# Designing a minibinder against LptE

The target is the LPS-assembly lipoprotein LptE from Bacterioplanes sanyensis: MLLASLMLSGCGWQLRGSTDLSAAMQVMHLHSQASERFNQHLRLQLQYSGVLLTQRADDAPVQLWISAADIERRELSVGSDGQVSEYELNARLQARLQRQQSDSDVLYEIEARRIFANDINNVTGTQNTERAQREALQQELANQLMRRLQFTQLEAP

The starting design is a helical minibinder of 65 residues: SNEDEEEKILLIEALIRKLIILAKYIIEAIEDGDDDGDEYLEALMQEFIQTAEQLIKTIKELANQ

Computed backbone of the complex, before any changes:
Amino acid sequence: MLLASLMLSGCGWQLRGSTDLSAAMQVMHLHSQASERFNQHLRLQLQYSGVLLTQRADDAPVQLWISAADIERRELSVGSDGQVSEYELNARLQARLQRQQSDSDVLYEIEARRIFANDINNVTGTQNTERAQREALQQELANQLMRRLQFTQLEAP
Amino acid sequence: SNEDEEEKILLIEALIRKLIILAKYIIEAIEDGDDDGDEYLEALMQEFIQTAEQLIKTIKELANQ
């Protein structure tokens, strides 16, 4: 009785039902030049949504191509002494969804930003903060790509 | 409605394709001669079962329309 109850109340089914992708996206192959952090986040979300990520490109009718993220740091604000007070990290990533039966691809351009303070009295702490923000950008880029996939409609073959 | 039926039929076809590919990968994992406790093979089998359960659910939903 308790075993049957646990099987029926599996938590994954509810979230998958609310975030299901198009039927055409149920089987995909991933071609990624993005970071390991990004790929881990994206794979988890795709698999959570019920997508089978194939081992070989030929096994999948849909190919998802992902660029490396381009992250630029720029000075955002300067303090009264002329030193940088805040930095902005601006991340960009491109993805392309290619269908076996289609001559046209769906293109995605994803952008995310993070701002962090420059603490001139703690250089190591500022470096650690920047690293954490760069990792958070990878997760945010993956989240945004996943959302774009969820809103994409593909025609059945 | 008509659009709901078409979407469910398309999903059924995709889930069947997914099961076929999962079966292929399960067979390949067995042929590789993995040892006991192979987490990869177990994960494939669990995904197969979950996909089959989703297929049955989708068929039942279609039949209830």

The site lies mostly in target loops (A23, Q26, G50 to L52, T54 to R56 and P61), with V27 on a strand and D59 in a helix. The binder approaches mainly through its first helix, with Y40 reaching in from the second. Below, target residues are marked as such, and all others belong to the binder.

All structures here are computed, so every effect on binding is a prediction rather than a measurement. Each design is built from the current lead, the best so far, and compared with it.

Design 1. The edits are K18P+E53Q. K18 lies against target V27 and L52 and hydrogen-bonds to the backbone of target G50, while E53 has no lasting contact. Predicted affinity is far lower, and the binder cannot be placed reliably. Proline lacks lysine's reach and amino group and disrupts helices, making it the likelier cause.

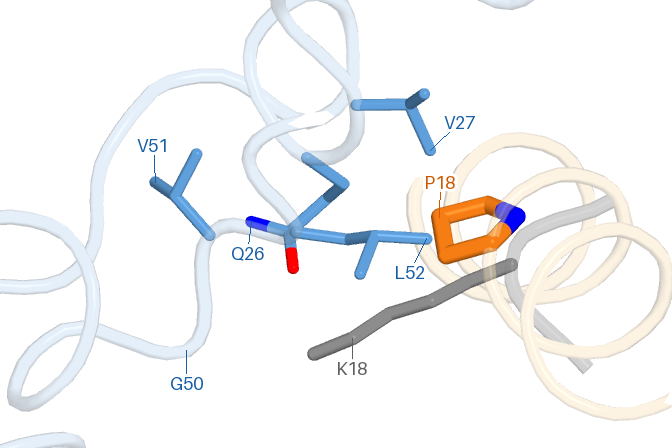
K18P laid onto the earlier pose near target V27, G50 and L52, with the old side chain gray, the new one orange and target residues blue. These views use one predicted model apiece and draw its polar contacts as dashes; the description keeps to bonds found in a majority of the models.

Design 2. I21V shortens a side chain that rests on target V27 and L52. The edit is predicted to improve binding and is carried forward. V21 keeps only the contact with target L52. Less contact does not itself explain a gain, but the smaller residue may let the helix settle more comfortably.

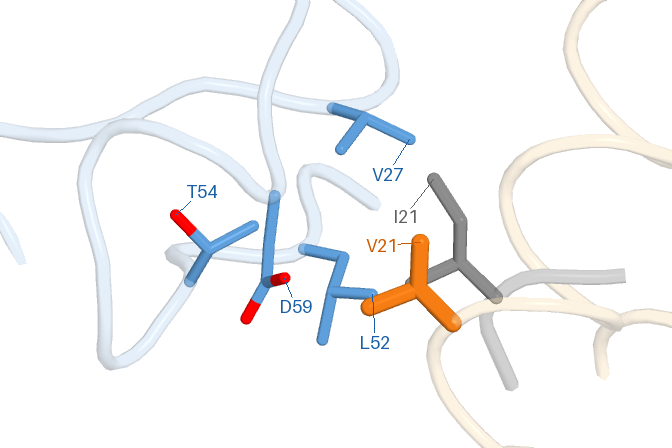
I21V beside target V27 and L52.

Design 3. In L22H+E28D, L22 starts against target L52, and E28 in a salt bridge with target R56. The pair is predicted to be harmful. H22 still meets target L52, but D28 loses the bridge, probably because aspartate is too short. Elsewhere, L11 loses its packing, while R17 and K18 gain contacts. Either the missing bridge or a polar ring against leucine could be responsible.

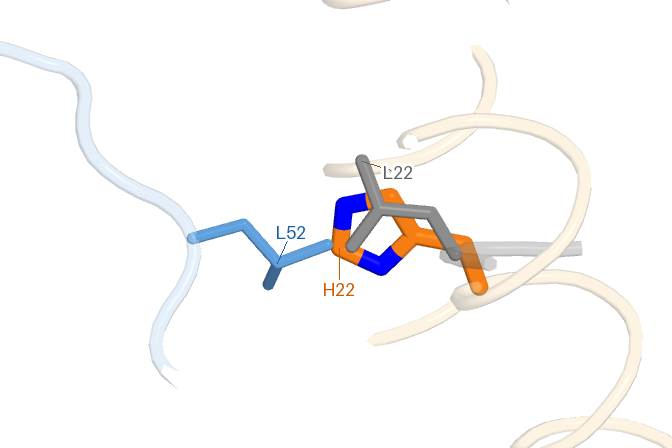
L22H beside target L52.

Design 4. Q50H changes a second-helix residue with no steady partner on the target. It scores level with the current lead and is not kept. H50 grazes target R16, and R17 picks up target P61, apparently to little effect.

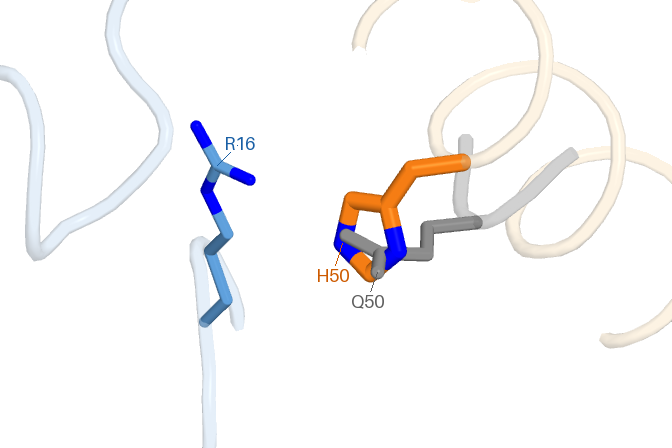
Q50H near target R16.

Design 5. V21L+Y40E alters the valine against target L52 and the tyrosine that hydrogen-bonds to target Q55. Predicted affinity falls. L21 touches target L52 and D59, whereas E40 only brushes target Q55. The lost hydrogen bond is one plausible cost, and crowding at 21 is another, consistent with valine outscoring isoleucine.

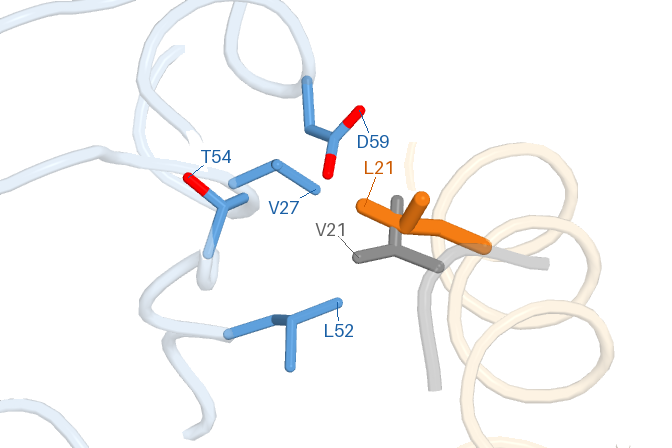
V21L among target V27, L52, T54 and D59.

Design 6. Before L11Q+R17L, L11 covers target A23 and Q26, and R17 just reaches target V27. The combination is predicted to be harmless but no better, and the lead stands. Q11 keeps a faint contact with target A23, while L17 settles onto target V27 and P61. A nonpolar contact gained may offset one lost.

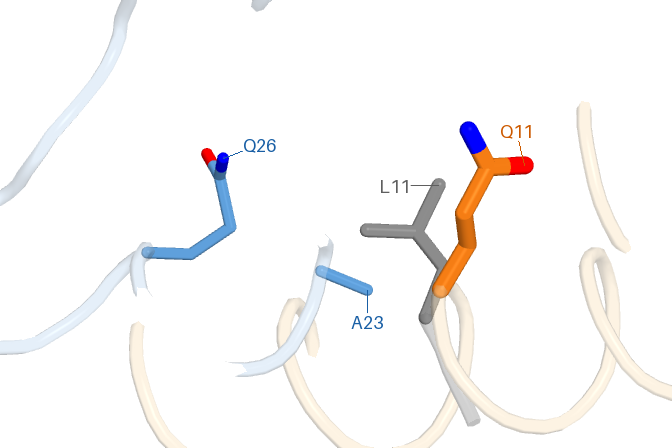
L11Q near target A23 and Q26.

Design 7. E7Q+L10A changes E7, which has no regular target contact, and L10, which leans on target A156. Predicted affinity is about the same, and neither edit is kept. Q7 stays free, and A10 skims target A23 and A156. The leucine's contact with the target's tail seems dispensable.

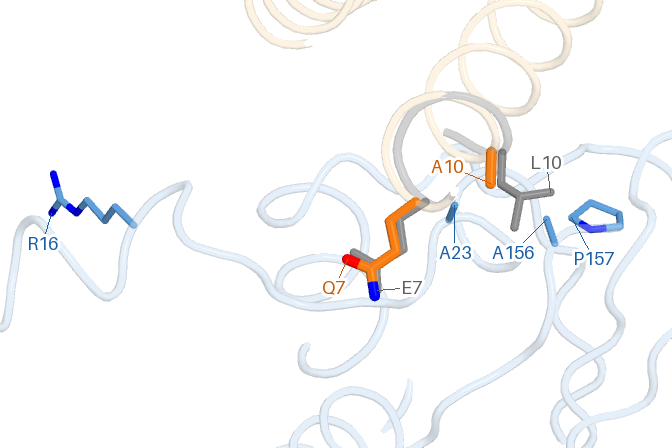
L10A and E7Q with target R16, A23, A156 and P157.

Design 8. L11P+R17F revisits the leucine on target A23 and Q26 and the arginine at the edge of target V27. This design scores below the current lead. F17 covers target V27 and P61, as leucine does, but P11 hardly reaches target A23. Proline probably disturbs the helix as well as losing contact, although the bulkier ring at 17 may share the blame.

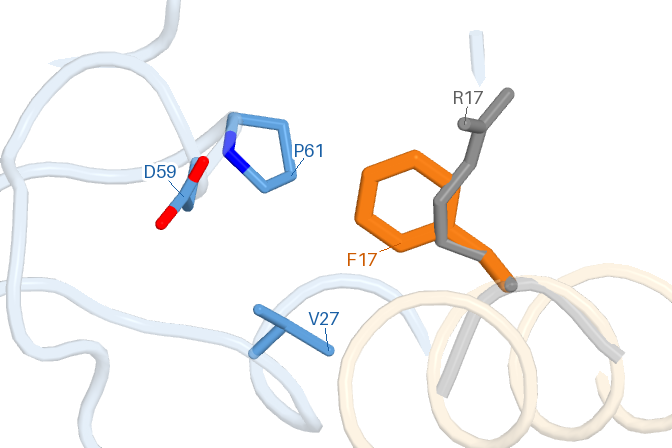
R17F near target V27 and P61, with the old binder laid onto the new pose.

Design 9. With I20K+E47Q, the residues replaced are I20, which makes no steady target contact, and E47, which grazes target G50. The pair is predicted to be helpful, and both edits enter the lead. K20 remains unengaged, Q47 brushes target L52, and R17 gains target P61, as it does without benefit in design 4. These contacts do not explain the gain. Both edits make the binder less negative, which might matter.

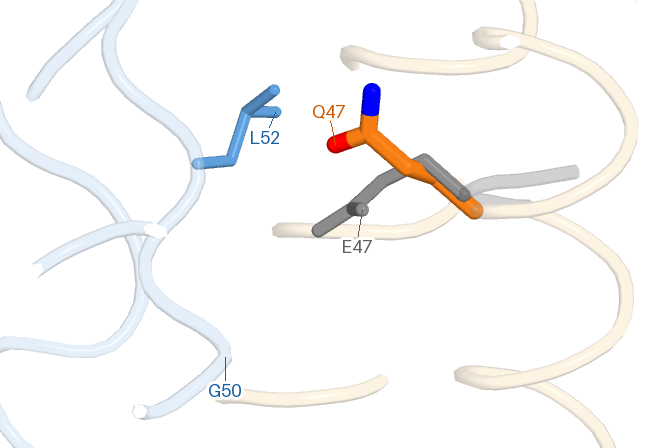
E47Q near target G50 and L52.

Design 10. A43D puts a charge on the second helix, where alanine has no consistent target contact. Predicted binding is essentially unchanged, and the edit is dropped. D43 finds no partner either, so it is probably too distant to matter.

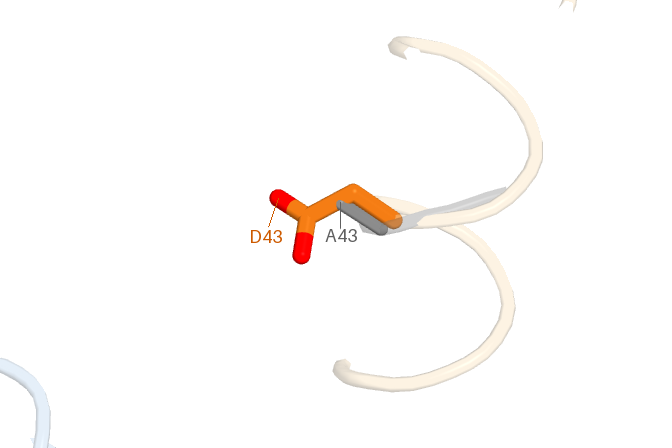
A43D, with no target residue close enough to draw.

Design 11. L15D+Q50H replaces L15, in slight contact with target Q26, and the unengaged Q50. The design scores alongside the current lead, which stays. Neither new residue holds a contact, but the binder shifts: A14 leaves target A23, R17 gains target V27, and K18 gains target Q26. These exchanges may cancel.

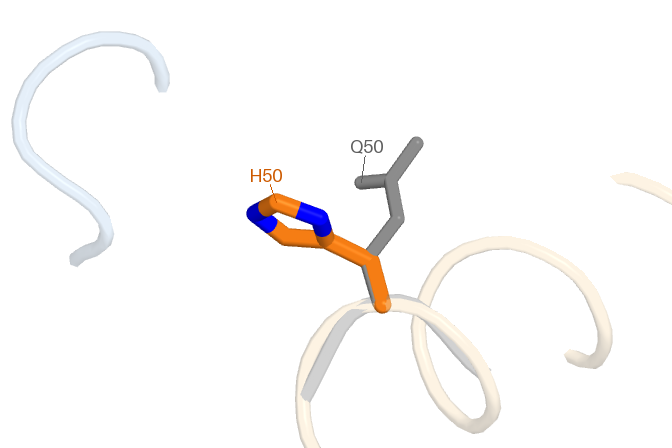
Q50H with the old binder laid onto the new pose and no target residue near enough to draw.

Design 12. A14D+L22F changes the alanine against target A23 and Q26 and the leucine against target L52. It is predicted to impair binding severely, and no dependable pose emerges. Aspartate may force a charge into a close-fitting spot, and phenylalanine may be too bulky, but their effects cannot be separated.

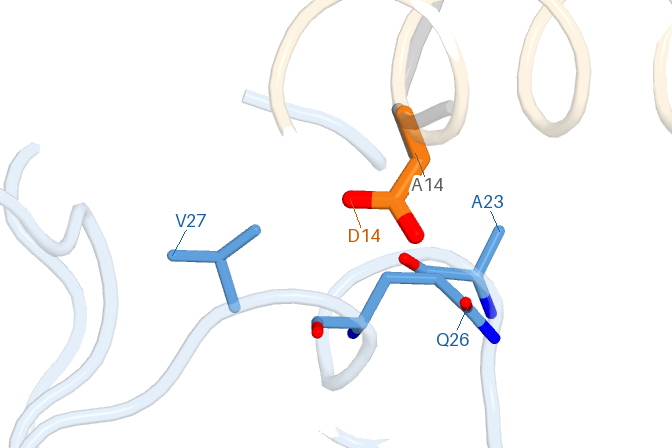
A14D laid onto the earlier pose near target A23, Q26 and V27.

Design 13. A14H+R17A edits that same alanine, on target A23 and Q26, along with the arginine now resting on target P61. Predicted affinity is lower. H14 touches target A23, A24 and Q26, A17 loses contact, and the binder moves. The ring may push the helix aside, or the loss at 17 may be what counts.

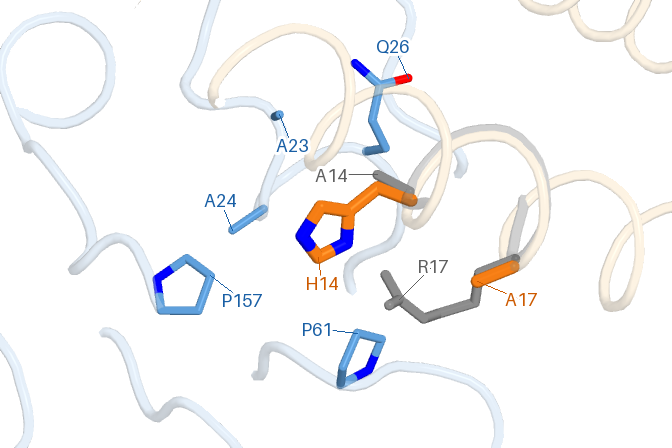
A14H and R17A with target A23, A24, Q26 and P61.

Design 14. K18R+Y40H changes the lysine spanning target V27, L52 and G50 and the tyrosine bonded to target Q55. The result scores far below the current lead, with no trustworthy placement. Arginine keeps the charge, but its broad tip may not fit where lysine does. The shorter histidine may also fall short of target Q55.

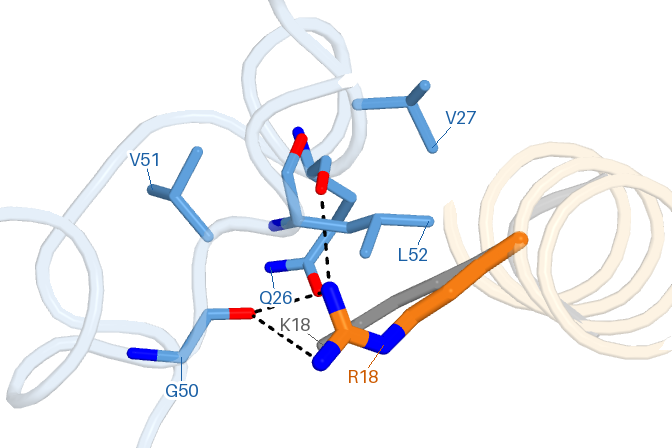
K18R near target V27, G50 and L52.

Design 15. L22Y+E28L returns to the contact with target L52 and the salt bridge to target R56. The pair is predicted to be very harmful. Y22 still meets target L52, but L28 has no partner, and the binder shifts, pulling L11 off target A23 and K18 off target V27. As in design 3, a ring at 22 accompanies a lost bridge, so either could be the cause.

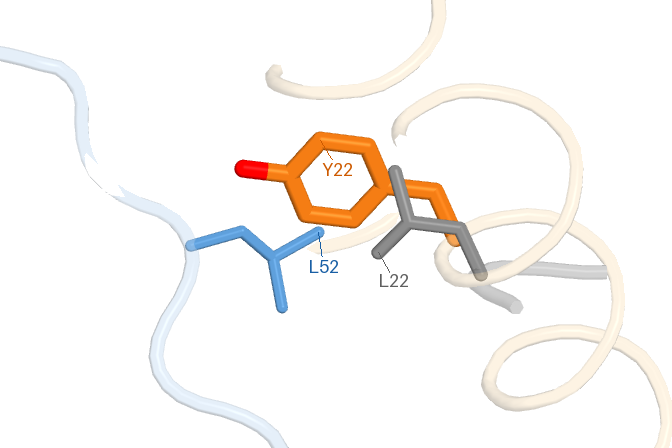
L22Y beside target L52.

Design 16. L11S+K18F replaces the leucine on target A23 and Q26 and the lysine that crosses target V27 and L52 to reach target G50. Predicted affinity drops sharply, and the pose becomes uncertain. Phenylalanine cannot donate lysine's hydrogen bond, and serine offers little nonpolar surface. The pattern across designs 1, 14 and 16 points to K18, although it never changes alone.

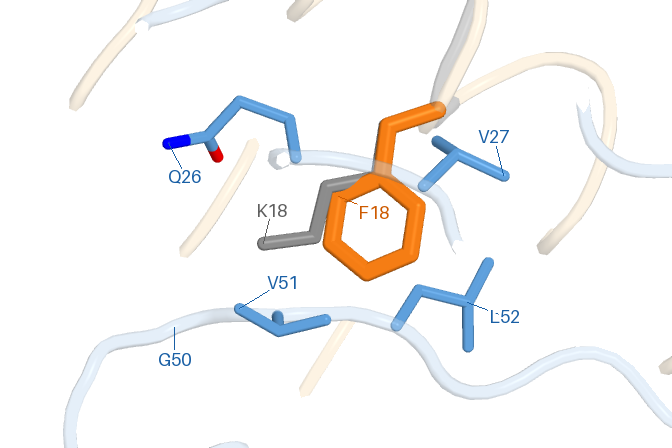
K18F laid onto the earlier pose near target V27, G50 and L52.

Design 17. L10A+R17L changes the leucine on target A156 and the arginine on target P61. This design scores above the current lead and replaces it. A10 only grazes target A23, while L17 lies across target V27 and P61, a nonpolar patch that should suit leucine. Designs 6 and 7 hint that L17 helps when L11 is retained and that A10 is merely tolerated, but neither edit is tested alone.

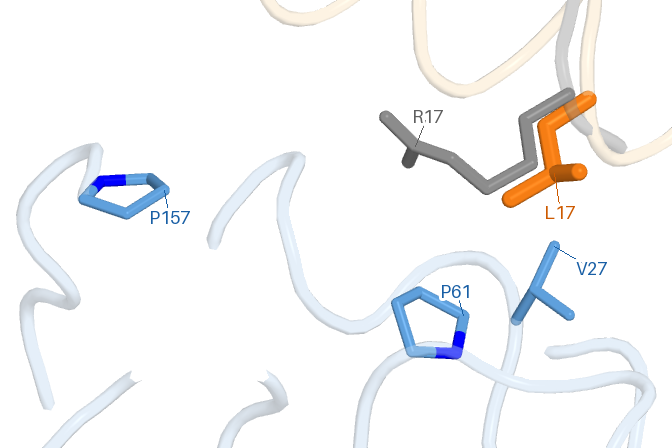
R17L near target V27 and P61.

Design 18. Y25L replaces a tyrosine that lies along target T54, Q55 and D59, hydrogen-bonding to the backbone of target Q55 and to target D59. The edit is predicted to impair binding greatly. L25 scarcely reaches target D59, L11 loses target Q26, and L17 loses target V27. Tyrosine's ring and hydroxyl probably anchor the helix in a way leucine cannot.

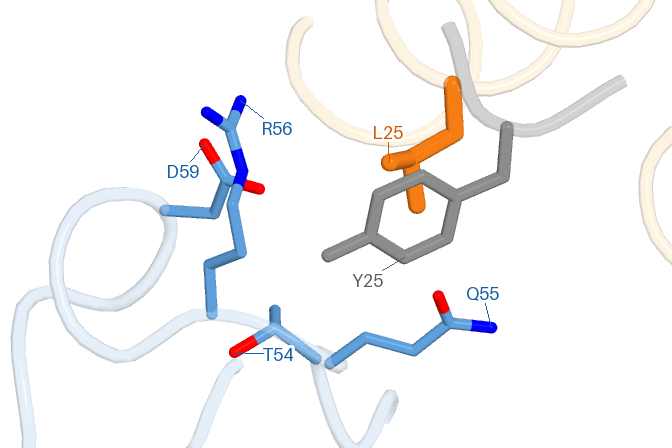
Y25L among target T54, Q55, R56 and D59.

The best overall is design 17, which carries L10A+R17L+I20K+I21V+E47Q. It scores far above the starting design, and its interface is modelled with confidence.

Its sequence is: SNEDEEEKIALIEALILKLKVLAKYIIEAIEDGDDDGDEYLEALMQQFIQTAEQLIKTIKELANQ

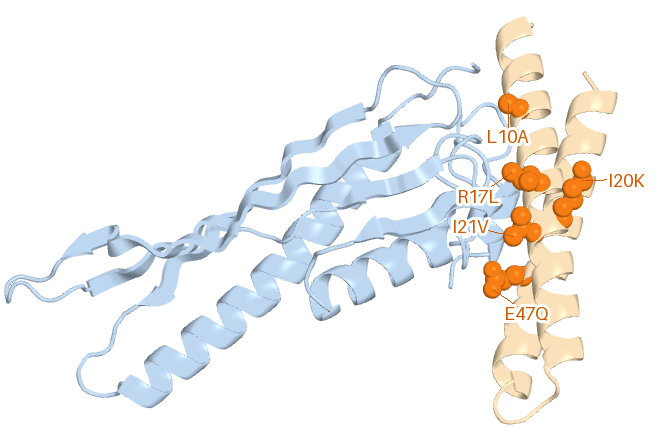
The final complex, with the target pale blue, the binder pale orange and the side chains that differ from the start as orange spheres.

The predictions favor a first helix that pairs compact nonpolar side chains with well-placed polar ones. The clearest single-edit evidence supports tyrosine at 25, against target T54, Q55 and D59, and valine over isoleucine at 21, against target L52. Paired edits support lysine at 18, whose stem covers target V27 and L52 while its tip bonds to target Q26 and the backbone of target G50.

Around these, the models favor leucine at 11 and a small residue at 14 for target A23 and Q26, leucine at 17 for target V27 and P61, and leucine at 22 for target L52. Glutamate at 28 appears to supply the reach and charge for target R56, and tyrosine at 40 a hydrogen bond to target Q55. K24 pairs with target D59, though it sits near the like charge of target R56 and is untested. Positions 7, 10, 15, 43 and 50 look tolerant. The predictions argue against replacing Y25 or K18 and, less firmly, against proline in the first helix, bulk or charge at 14, rings at 22 and loss of the salt bridge at 28.